Student: The target is UPF0235 protein AMJ72_04490, from Pseudomonadota.

Target sequence: MPAWCRRDGPDLVLIVHLQPRASHDELAGIAGEALKIRIAAPPVDGKANDRLIIFLARVFDVPRSMVRLEHGASGRHKRVRVRSPRRLPPGFDWP

Starting nanobody sequence: EVQLVESGGGVVQPGGSLRLSCAASGFTLSDYLTYWYRQAAGIERELIAYIMPGDIIFYVDSVKGRFTISRDNSENTMYLQMNSLRAEDTGLYYCARAEYETTSGGQATPVIDHWGQGTLVTVSS

Computed backbone of the complex, before any changes:
């Protein structure tokens, strides 16, 4: 079972390492025990967190309300819940 | 009819650059998950990068920081900019398209349904 992702019933719980100030939003692979995600937003006023939520909603094809930041609002390592993901991006070993 | 045509391959020295193109017809590129794969002699095809609808991009570790995937929707063409090329990057480069198929669990997974014929990249001195 990978450290960066687990199932909780129909949900995915992700450990995310957020890299703000990117040129674009990107699934950037696995770094240690976290899914690395680049976000094209500054790390101020919750902008990177908001864009991360929108990005993950697009990745997993769910409404924004189905993506929730559970821990790490002020840090770069975050726990994010994706409720009932409708699709999975290729290139990762999803549980 | 769906077609993918790669171009831009060639011979380049180590450290050099090439830009590959994948011209798509019969579908709108930005509506589909599209990939770059490569195949070296004696090795199965390996994923290099992809771009999903909504411009969600992924690279494998071996090409991060050196390769850039992009799309020009007005030309319905996907690109792979390859910088800092190494001998290990030699191979036949393919673009591919996938559709998502719903599994028994209700989650969709990608299934590649079309490949291009490939363009050859040779990195040698």
């Amino acid at each position: 079972m990978p450290a960066w992702c687990r199932r909780d019933g129909p949900d995915l719980v992700l450990i995310v390492h957020l890299q703000p100030r990117a040129s674009h939003d990107e699934l950037a692979g696995i770094a240690g025990e976290a899914l690395k995600i680049r976000i094209a937003a500054p790390p101020v006023d919750g902008k990177a967190n908001d864009r991360l939520i929108i990005f993950l909603a697009r990745v997993f094809d769910v409404p924004r309300s189905m993506v929730r930041l559970e821990h790490g609002a002020s840090g770069r390592h975050k726990r994010v819940r994706v409720r009932s993901p409708r699709r999975l991006p290729p290139g990762f070993d999803w549980p | 009819e769906v077609q993918l045509v790669e171009s831009g391959g060639g011979v380049v020295q180590p450290g050099g650059s090439l830009r590959l193109s994948c011209a798509a017809s019969g579908f709108t590129l930005s509506d589909y998950l599209t990939y770059w794969y490569r195949q070296a002699a004696g090795i199965e095809r390996e994923l290099i990068a992809y771009i999903m609808p909504g411009d969600i991009i992924f690279y494998v570790d071996s090409v991060k920081g050196r390769f850039t995937i992009s799309r020009d929707n007005s030309e319905n063409t996907m690109y792979l900019q390859m910088n800092s090329l190494r001998a290990e990057d030699t191979g036949l480069y393919y673009c591919a398209r996938a559709e998502y198929e719903t599994t028994s669990g209700g989650q969709a997974t990608p299934v590649i349904d079309h490949w291009g014929q490939g363009t050859l990249v040779t990195v040698s001195s």

Tutor: Every structure and binding outcome here comes from prediction, not from measurement.

Student: Following I57L, how does the binder compare with the starting design?

Tutor: It is predicted to bind comparably, so the start remains the running best. I57, in CDR2, makes a backbone-to-backbone hydrogen bond with target L27. Leucine keeps that bond and also rests against target H24, while binder M52 loses contact with target P89. The gain and the loss may offset each other.

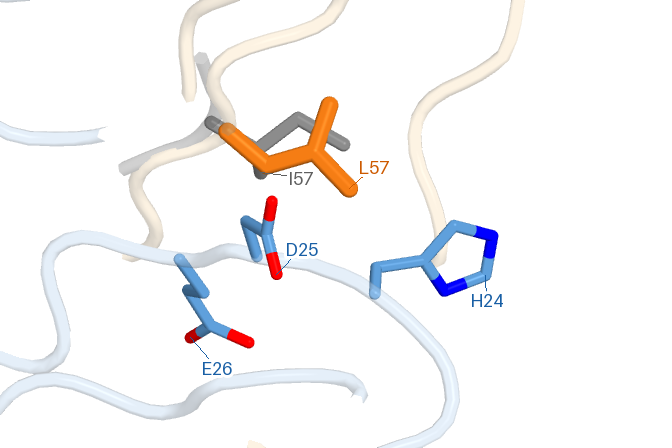
I57L beside target H24, D25 and E26, with the old side chain gray, the new one orange and the target's residues blue. Here and below, any dashes link polar atoms that lie close in one sampled model; the discussion ignores those that don't recur across predictions.

Student: How about L33I/G54A: better binder, worse binder, or equivalent?

Tutor: A far worse binder, by prediction. Beforehand, L33 in CDR1 lies against target P90, and the backbone of G54 in CDR2 hydrogen-bonds to target R58. Afterwards, the binder cannot be placed on the target with confidence. Glycine allows backbone shapes that alanine resists, which might matter, but this round cannot separate the two changes.

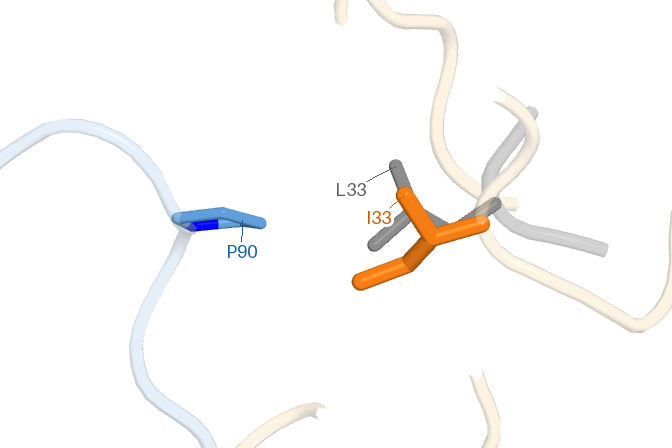
The L33I change, shown with target P90.

Student: Would F58L/Y100S likely compromise the binder's hold on the target?

Tutor: Yes, the predicted hold is far weaker. In the running best, F58 in CDR2 meets target F92, and Y100 in CDR3 lies along target R87. The variant has no reliable binding arrangement to inspect. Removing both aromatic rings plausibly takes away broad packing surfaces, though the share of each is unknown.

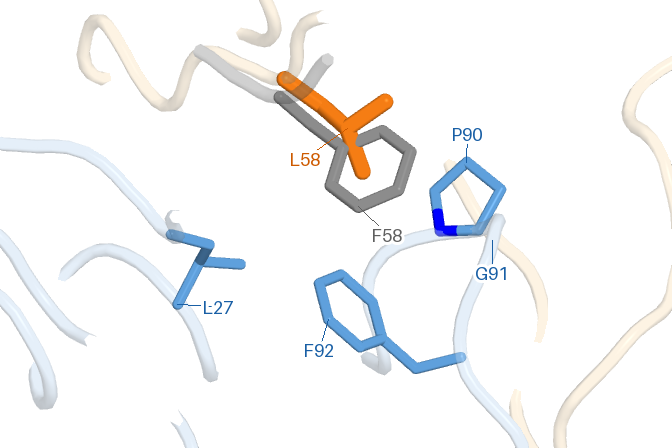
The F58L change, shown with target L27, P90, G91 and F92.

Student: Following E101R/T102Y, how does the binder compare with the running best?

Tutor: It is predicted to bind better, and becomes the running best. Neither CDR3 residue has a steady target contact beforehand. R101 still has none, and Y102 only grazes target R86. These contacts do not explain the gain, and neither change can take the credit alone.

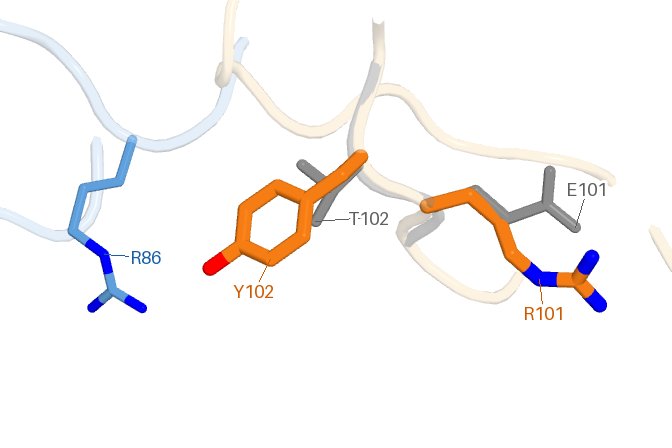
E101R/T102Y, shown with target R86.

Student: Evaluate Y100W: better, worse, or equivalent?

Tutor: A worse binder in the prediction, so tyrosine stays. In the running best, Y100 lies against target R87 and hydrogen-bonds to the backbone of target L88. Tryptophan touches both residues but loses the bond, and binder M52 parts from target P89. A larger ring apparently cannot make up for tyrosine's polar contact.

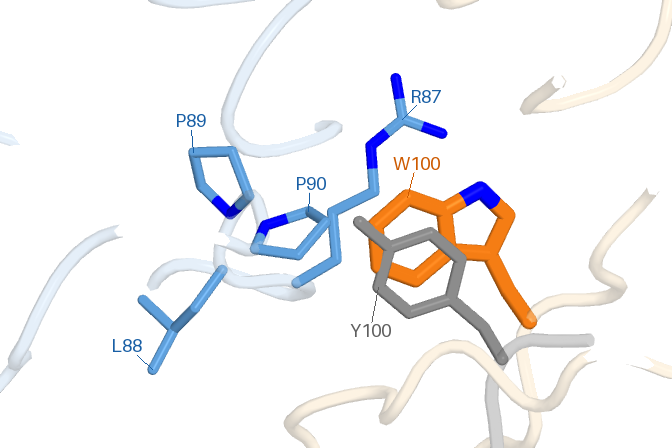
Y100W alongside target R87, L88, P89 and P90.

Student: Would I57L, on this running best, compromise the hold?

Tutor: Unlikely; the predicted hold stays about the same, and the change is not kept. Either residue makes the backbone hydrogen bond with target L27, and leucine adds nothing steady. Because that bond uses main-chain atoms, it can plausibly survive a swap between similar side chains.

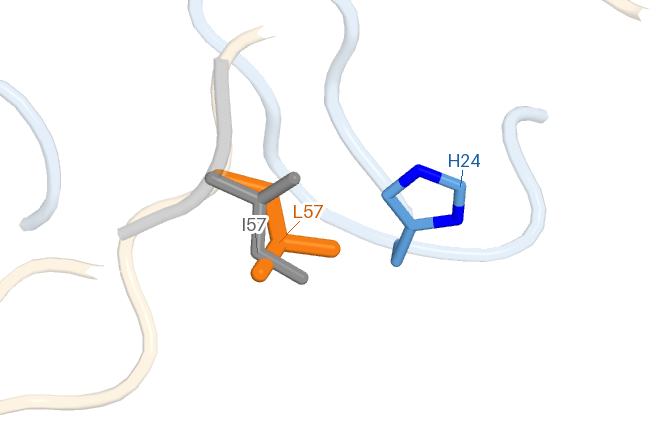
I57L, shown with target H24.

Student: How does the binder compare with the running best after Q107I?

Tutor: It is predicted to bind better, and the change is carried forward. Q107, in CDR3, hydrogen-bonds to target R7 and touches target P85. Isoleucine instead settles against target R87 and L88. Arginine has a hydrocarbon stem beneath its charged tip, so both can accommodate a nonpolar neighbour. That packing seems to outweigh losing the bond to R7 and the one between binder G54 and target R58.

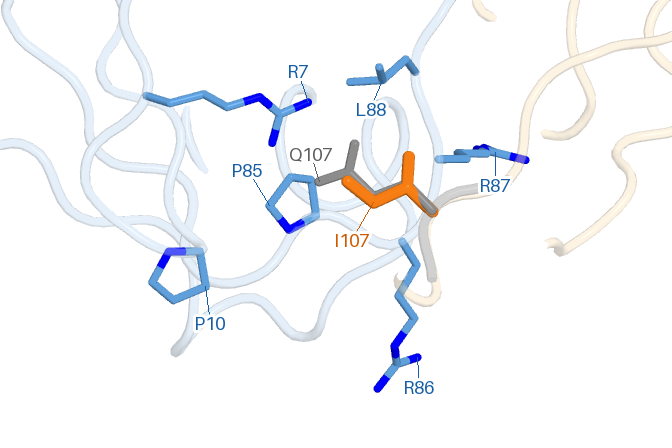
Q107I with target R7, P85, R86, R87 and L88.

Student: Does Y100L/I107V give a better, worse or equivalent binder?

Tutor: A far worse one, as modelled. Binder Y100 and I107 both press against target R87 and L88, and Y100 also bonds to the L88 backbone. With both shortened, no trustworthy placement emerges. Leucine's side chain cannot hydrogen-bond and valine has less reach, so either change or both could be responsible.

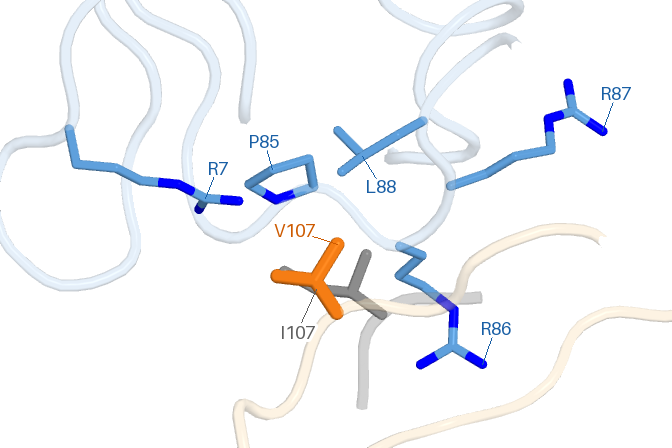
The I107V change, shown with target R7, P85, R86, R87 and L88.

Student: Is L33I/P110A likely to compromise the hold?

Tutor: Yes, it is expected to weaken it. L33 in CDR1 and P110 in CDR3 both sit against target P90. Isoleucine maintains its contact, whereas alanine only brushes that ring. Binder G54 regains its bond to target R58, but the design still falls short. Thinner packing around P90 is a reasonable guess, though this round isolates neither change.

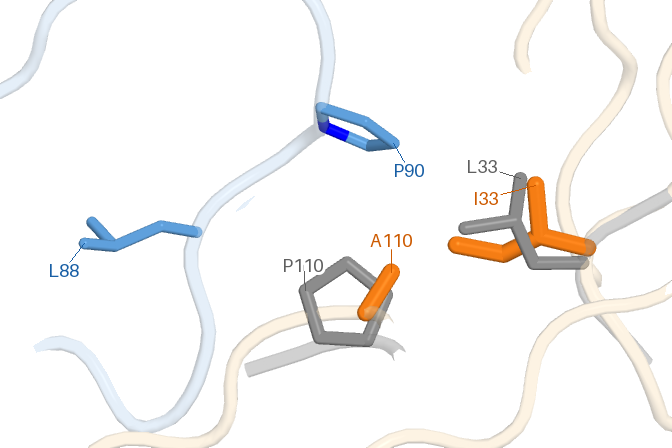
L33I/P110A with target L88 and P90.

Student: With I107 in place, how does Y100W compare with the running best?

Tutor: It is again predicted to bind worse. Tyrosine and tryptophan both contact target R87 and L88, but only tyrosine hydrogen-bonds to the L88 backbone. No other contact is lost this time, which strengthens the inference that this bond matters.

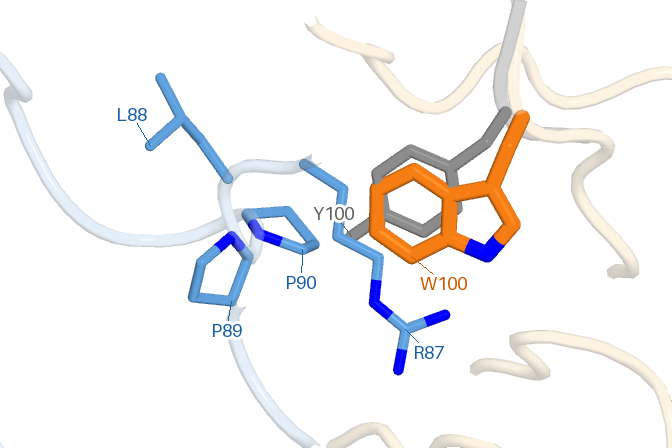
Y100W, shown with target R87, L88, P89 and P90.

Student: Evaluate Y35F/A108W: better, worse, or equivalent?

Tutor: Far worse, according to the prediction. At binder position 35, in CDR1, phenylalanine preserves the contact with target P90. A108, in CDR3, pairs its backbone with those of target R86 and L88 and nestles against R87. Tryptophan loses the L88 bond and leans on R86 instead. Its bulk may disturb the close backbone pairing, although the missing Y35 hydroxyl could also contribute.

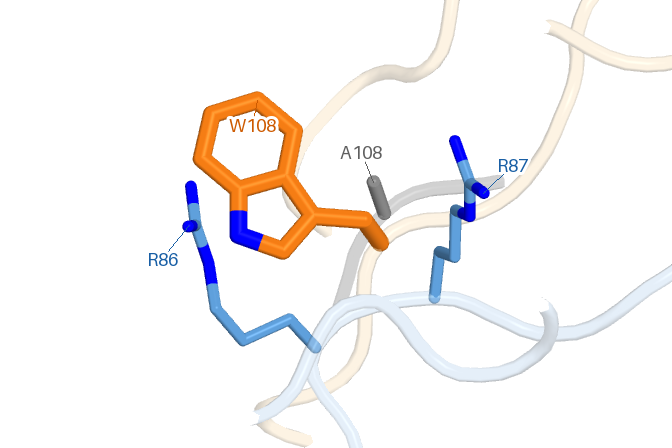
The A108W change beside target R86 and R87.

Student: Would I57L compromise the hold now that the binder carries I107?

Tutor: Unlikely; here the hold is predicted to tighten, giving a new running best. Leucine retains the backbone bond with target L27, adds another with D25, and rests against H24 and E26, while binder M52 loses contact with target R87. Leucine branches farther from the backbone than isoleucine, which may let the chains pair more closely. The contacts do not show why that happens only in this version of the binder.

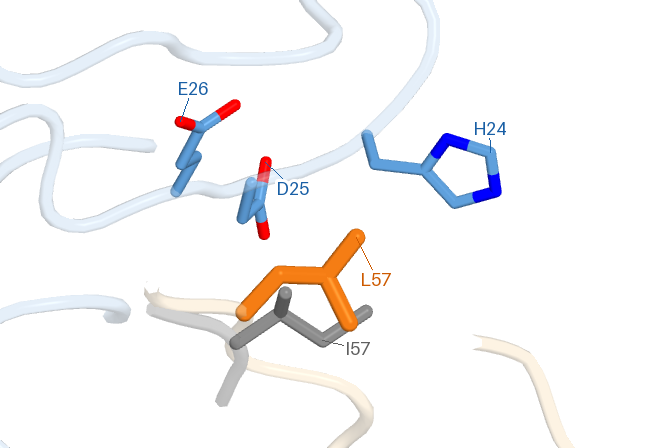
I57L alongside target H24, D25 and E26.

Student: Following G106Y, how does binding compare with the running best?

Tutor: It is predicted to be worse. G106, in CDR3, only skims target R86, and tyrosine makes an equally faint contact with target P85. Elsewhere, binder L57 loses its contact with target E26. The large ring seems to find no useful surface here.

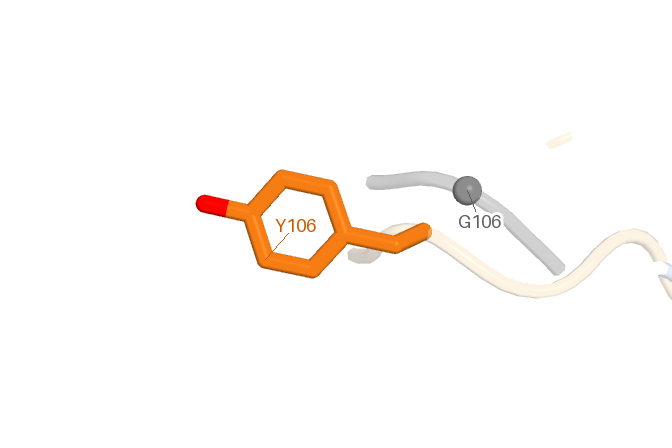
G106Y, with no target residue close enough to be drawn.

Student: Is the binder better, worse or equivalent with A108K?

Tutor: Far worse in predicted binding. Lysine keeps alanine's backbone bond to target R86 and its contact with R87, and adds a backbone bond to L88 and a salt bridge with target D61. However, its positive charge comes close to that of R86, and binder F58 loses contact with target G91. Repulsion or crowding may outweigh the new bonds, and crowding would also fit the tryptophan variant.

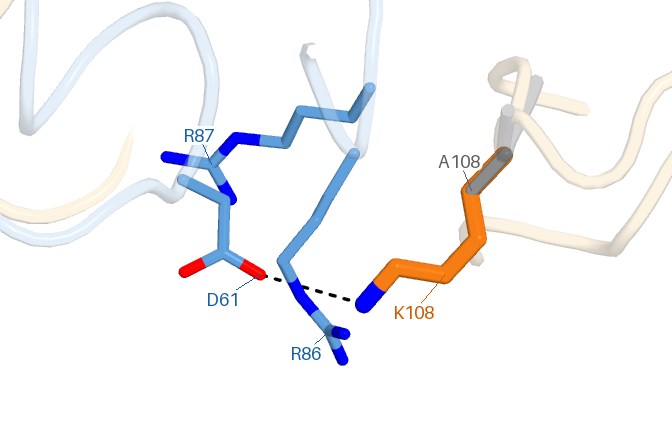
A108K with target D61, R86 and R87.

Student: Would P110A alone be likely to compromise the hold?

Tutor: Yes, the modelled hold weakens. Binder P110 fits against target P90, while alanine scarcely reaches it. This change is therefore unfavorable even without L33I, probably because proline's ring supplies nonpolar surface and also restrains the shape of CDR3.

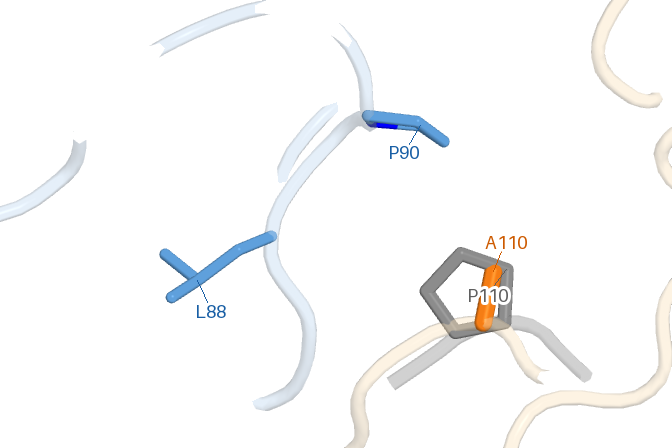
P110A beside target L88 and P90.

Student: After T109R, how does the binder compare with the running best?

Tutor: It is expected to bind worse. T109, in CDR3, has no consistent target contact, and arginine just grazes target L88. The contacts offer no clear cause, though extra positive charge may be unwelcome in a loop that runs beside target R86 and R87.

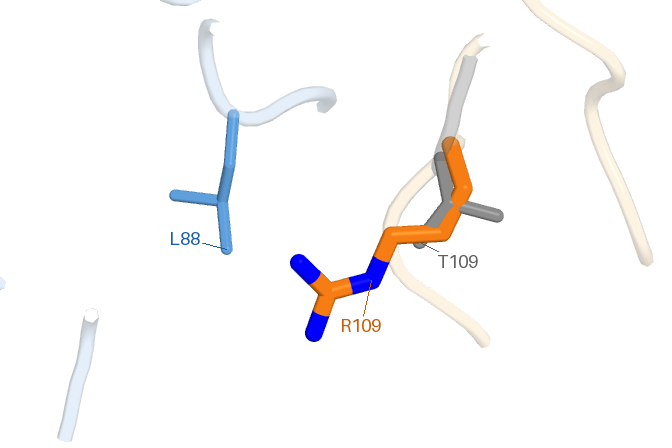
T109R, shown with target L88.

Student: Evaluate G106Q: better, worse, or equivalent?

Tutor: A worse binder, as computed. Glutamine, like glycine, makes only glancing contact with target R86, and binder M52 regains its contact with target R87. Since tyrosine and glutamine both fare worse here, the loop may need glycine's backbone freedom, something the contacts alone cannot establish.

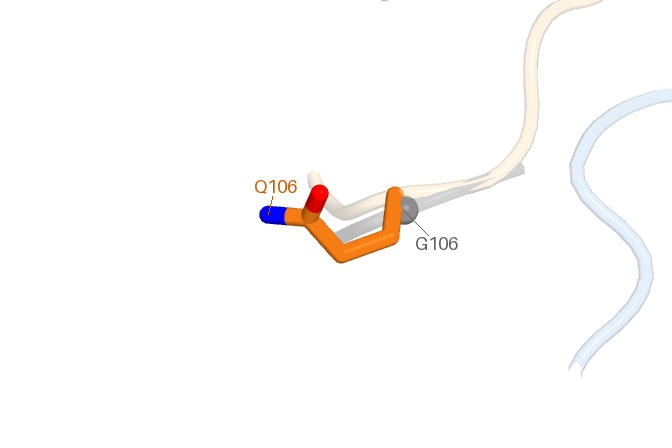
G106Q, with no target residue near enough to appear.

Student: Would D55L/Y102L likely compromise the hold?

Tutor: Yes, the predicted loss is large. Binder position 55, in CDR2, hardly touches target D25 with either side chain. In the current running best, however, Y102 hydrogen-bonds to target D61 and lies against target R86, and leucine does neither. Binder L57 also loses its backbone bond with D25, although binder M52 picks up target R87 and P89. Losing tyrosine's contacts probably hurts, but D55L may contribute.

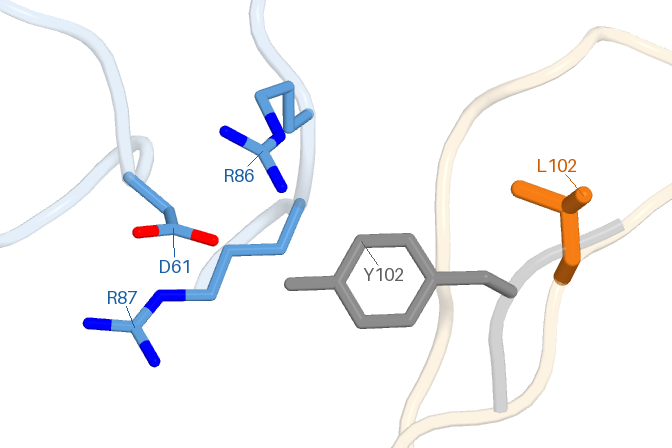
The Y102L change with target D61, R86 and R87.

Student: Following Y102P, how does the binder compare with the running best?

Tutor: It is predicted to bind worse. Proline gives up the contacts with target D61 and R86. Binder L57 loses its bond to target D25 and its contact with E26, while binder M52 again gains target R87 and P89. This single change supports a role for tyrosine's ring and hydroxyl, though proline may also bend the loop.

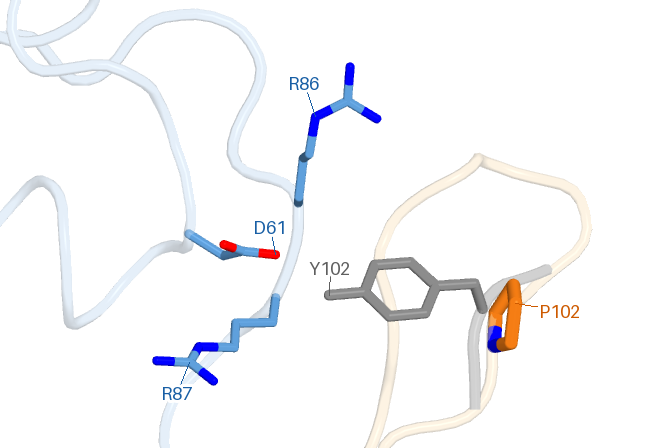
Y102P alongside target D61, R86 and R87.

Student: Which design is best overall?

Tutor: The one carrying I57L/E101R/T102Y/Q107I. It is predicted to bind far better than the start, and its interface is modelled with confidence.

Final sequence: EVQLVESGGGVVQPGGSLRLSCAASGFTLSDYLTYWYRQAAGIERELIAYIMPGDILFYVDSVKGRFTISRDNSENTMYLQMNSLRAEDTGLYYCARAEYRYTSGGIATPVIDHWGQGTLVTVSS

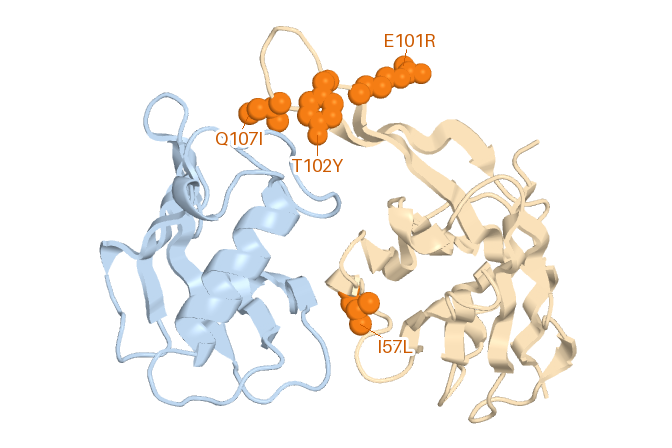
The whole final complex, with the target pale blue, the binder pale orange and the side chains that differ from the start as orange spheres.

Student: What does this target want from a binder?

Tutor: The predictions favor a CDR3 that fits closely along target R86 to L88. That means tyrosines at binder positions 100 and 102, each combining ring packing with a hydrogen bond, a nonpolar isoleucine at 107, and a small alanine at 108, where the backbones pair. Around target P90, they favor proline at binder position 110. Binder L33, Y35 and Y50 also surround that ring, although none is changed on its own.

In CDR2, the favored design pairs the backbone of L57 with target D25 and L27, though leucine's advantage appears only once the CDR3 changes are all present. Nonpolar I56 meets target L27, F55, R58 and V59, and aromatic F58 covers target G91 and F92.

The predictions argue against bulk or positive charge at binder position 108, arginine at 109, tryptophan at 100, and replacing G106, Y102 or P110. They favor side chains that fit the local size and charge, since even a new salt bridge can accompany far weaker predicted binding.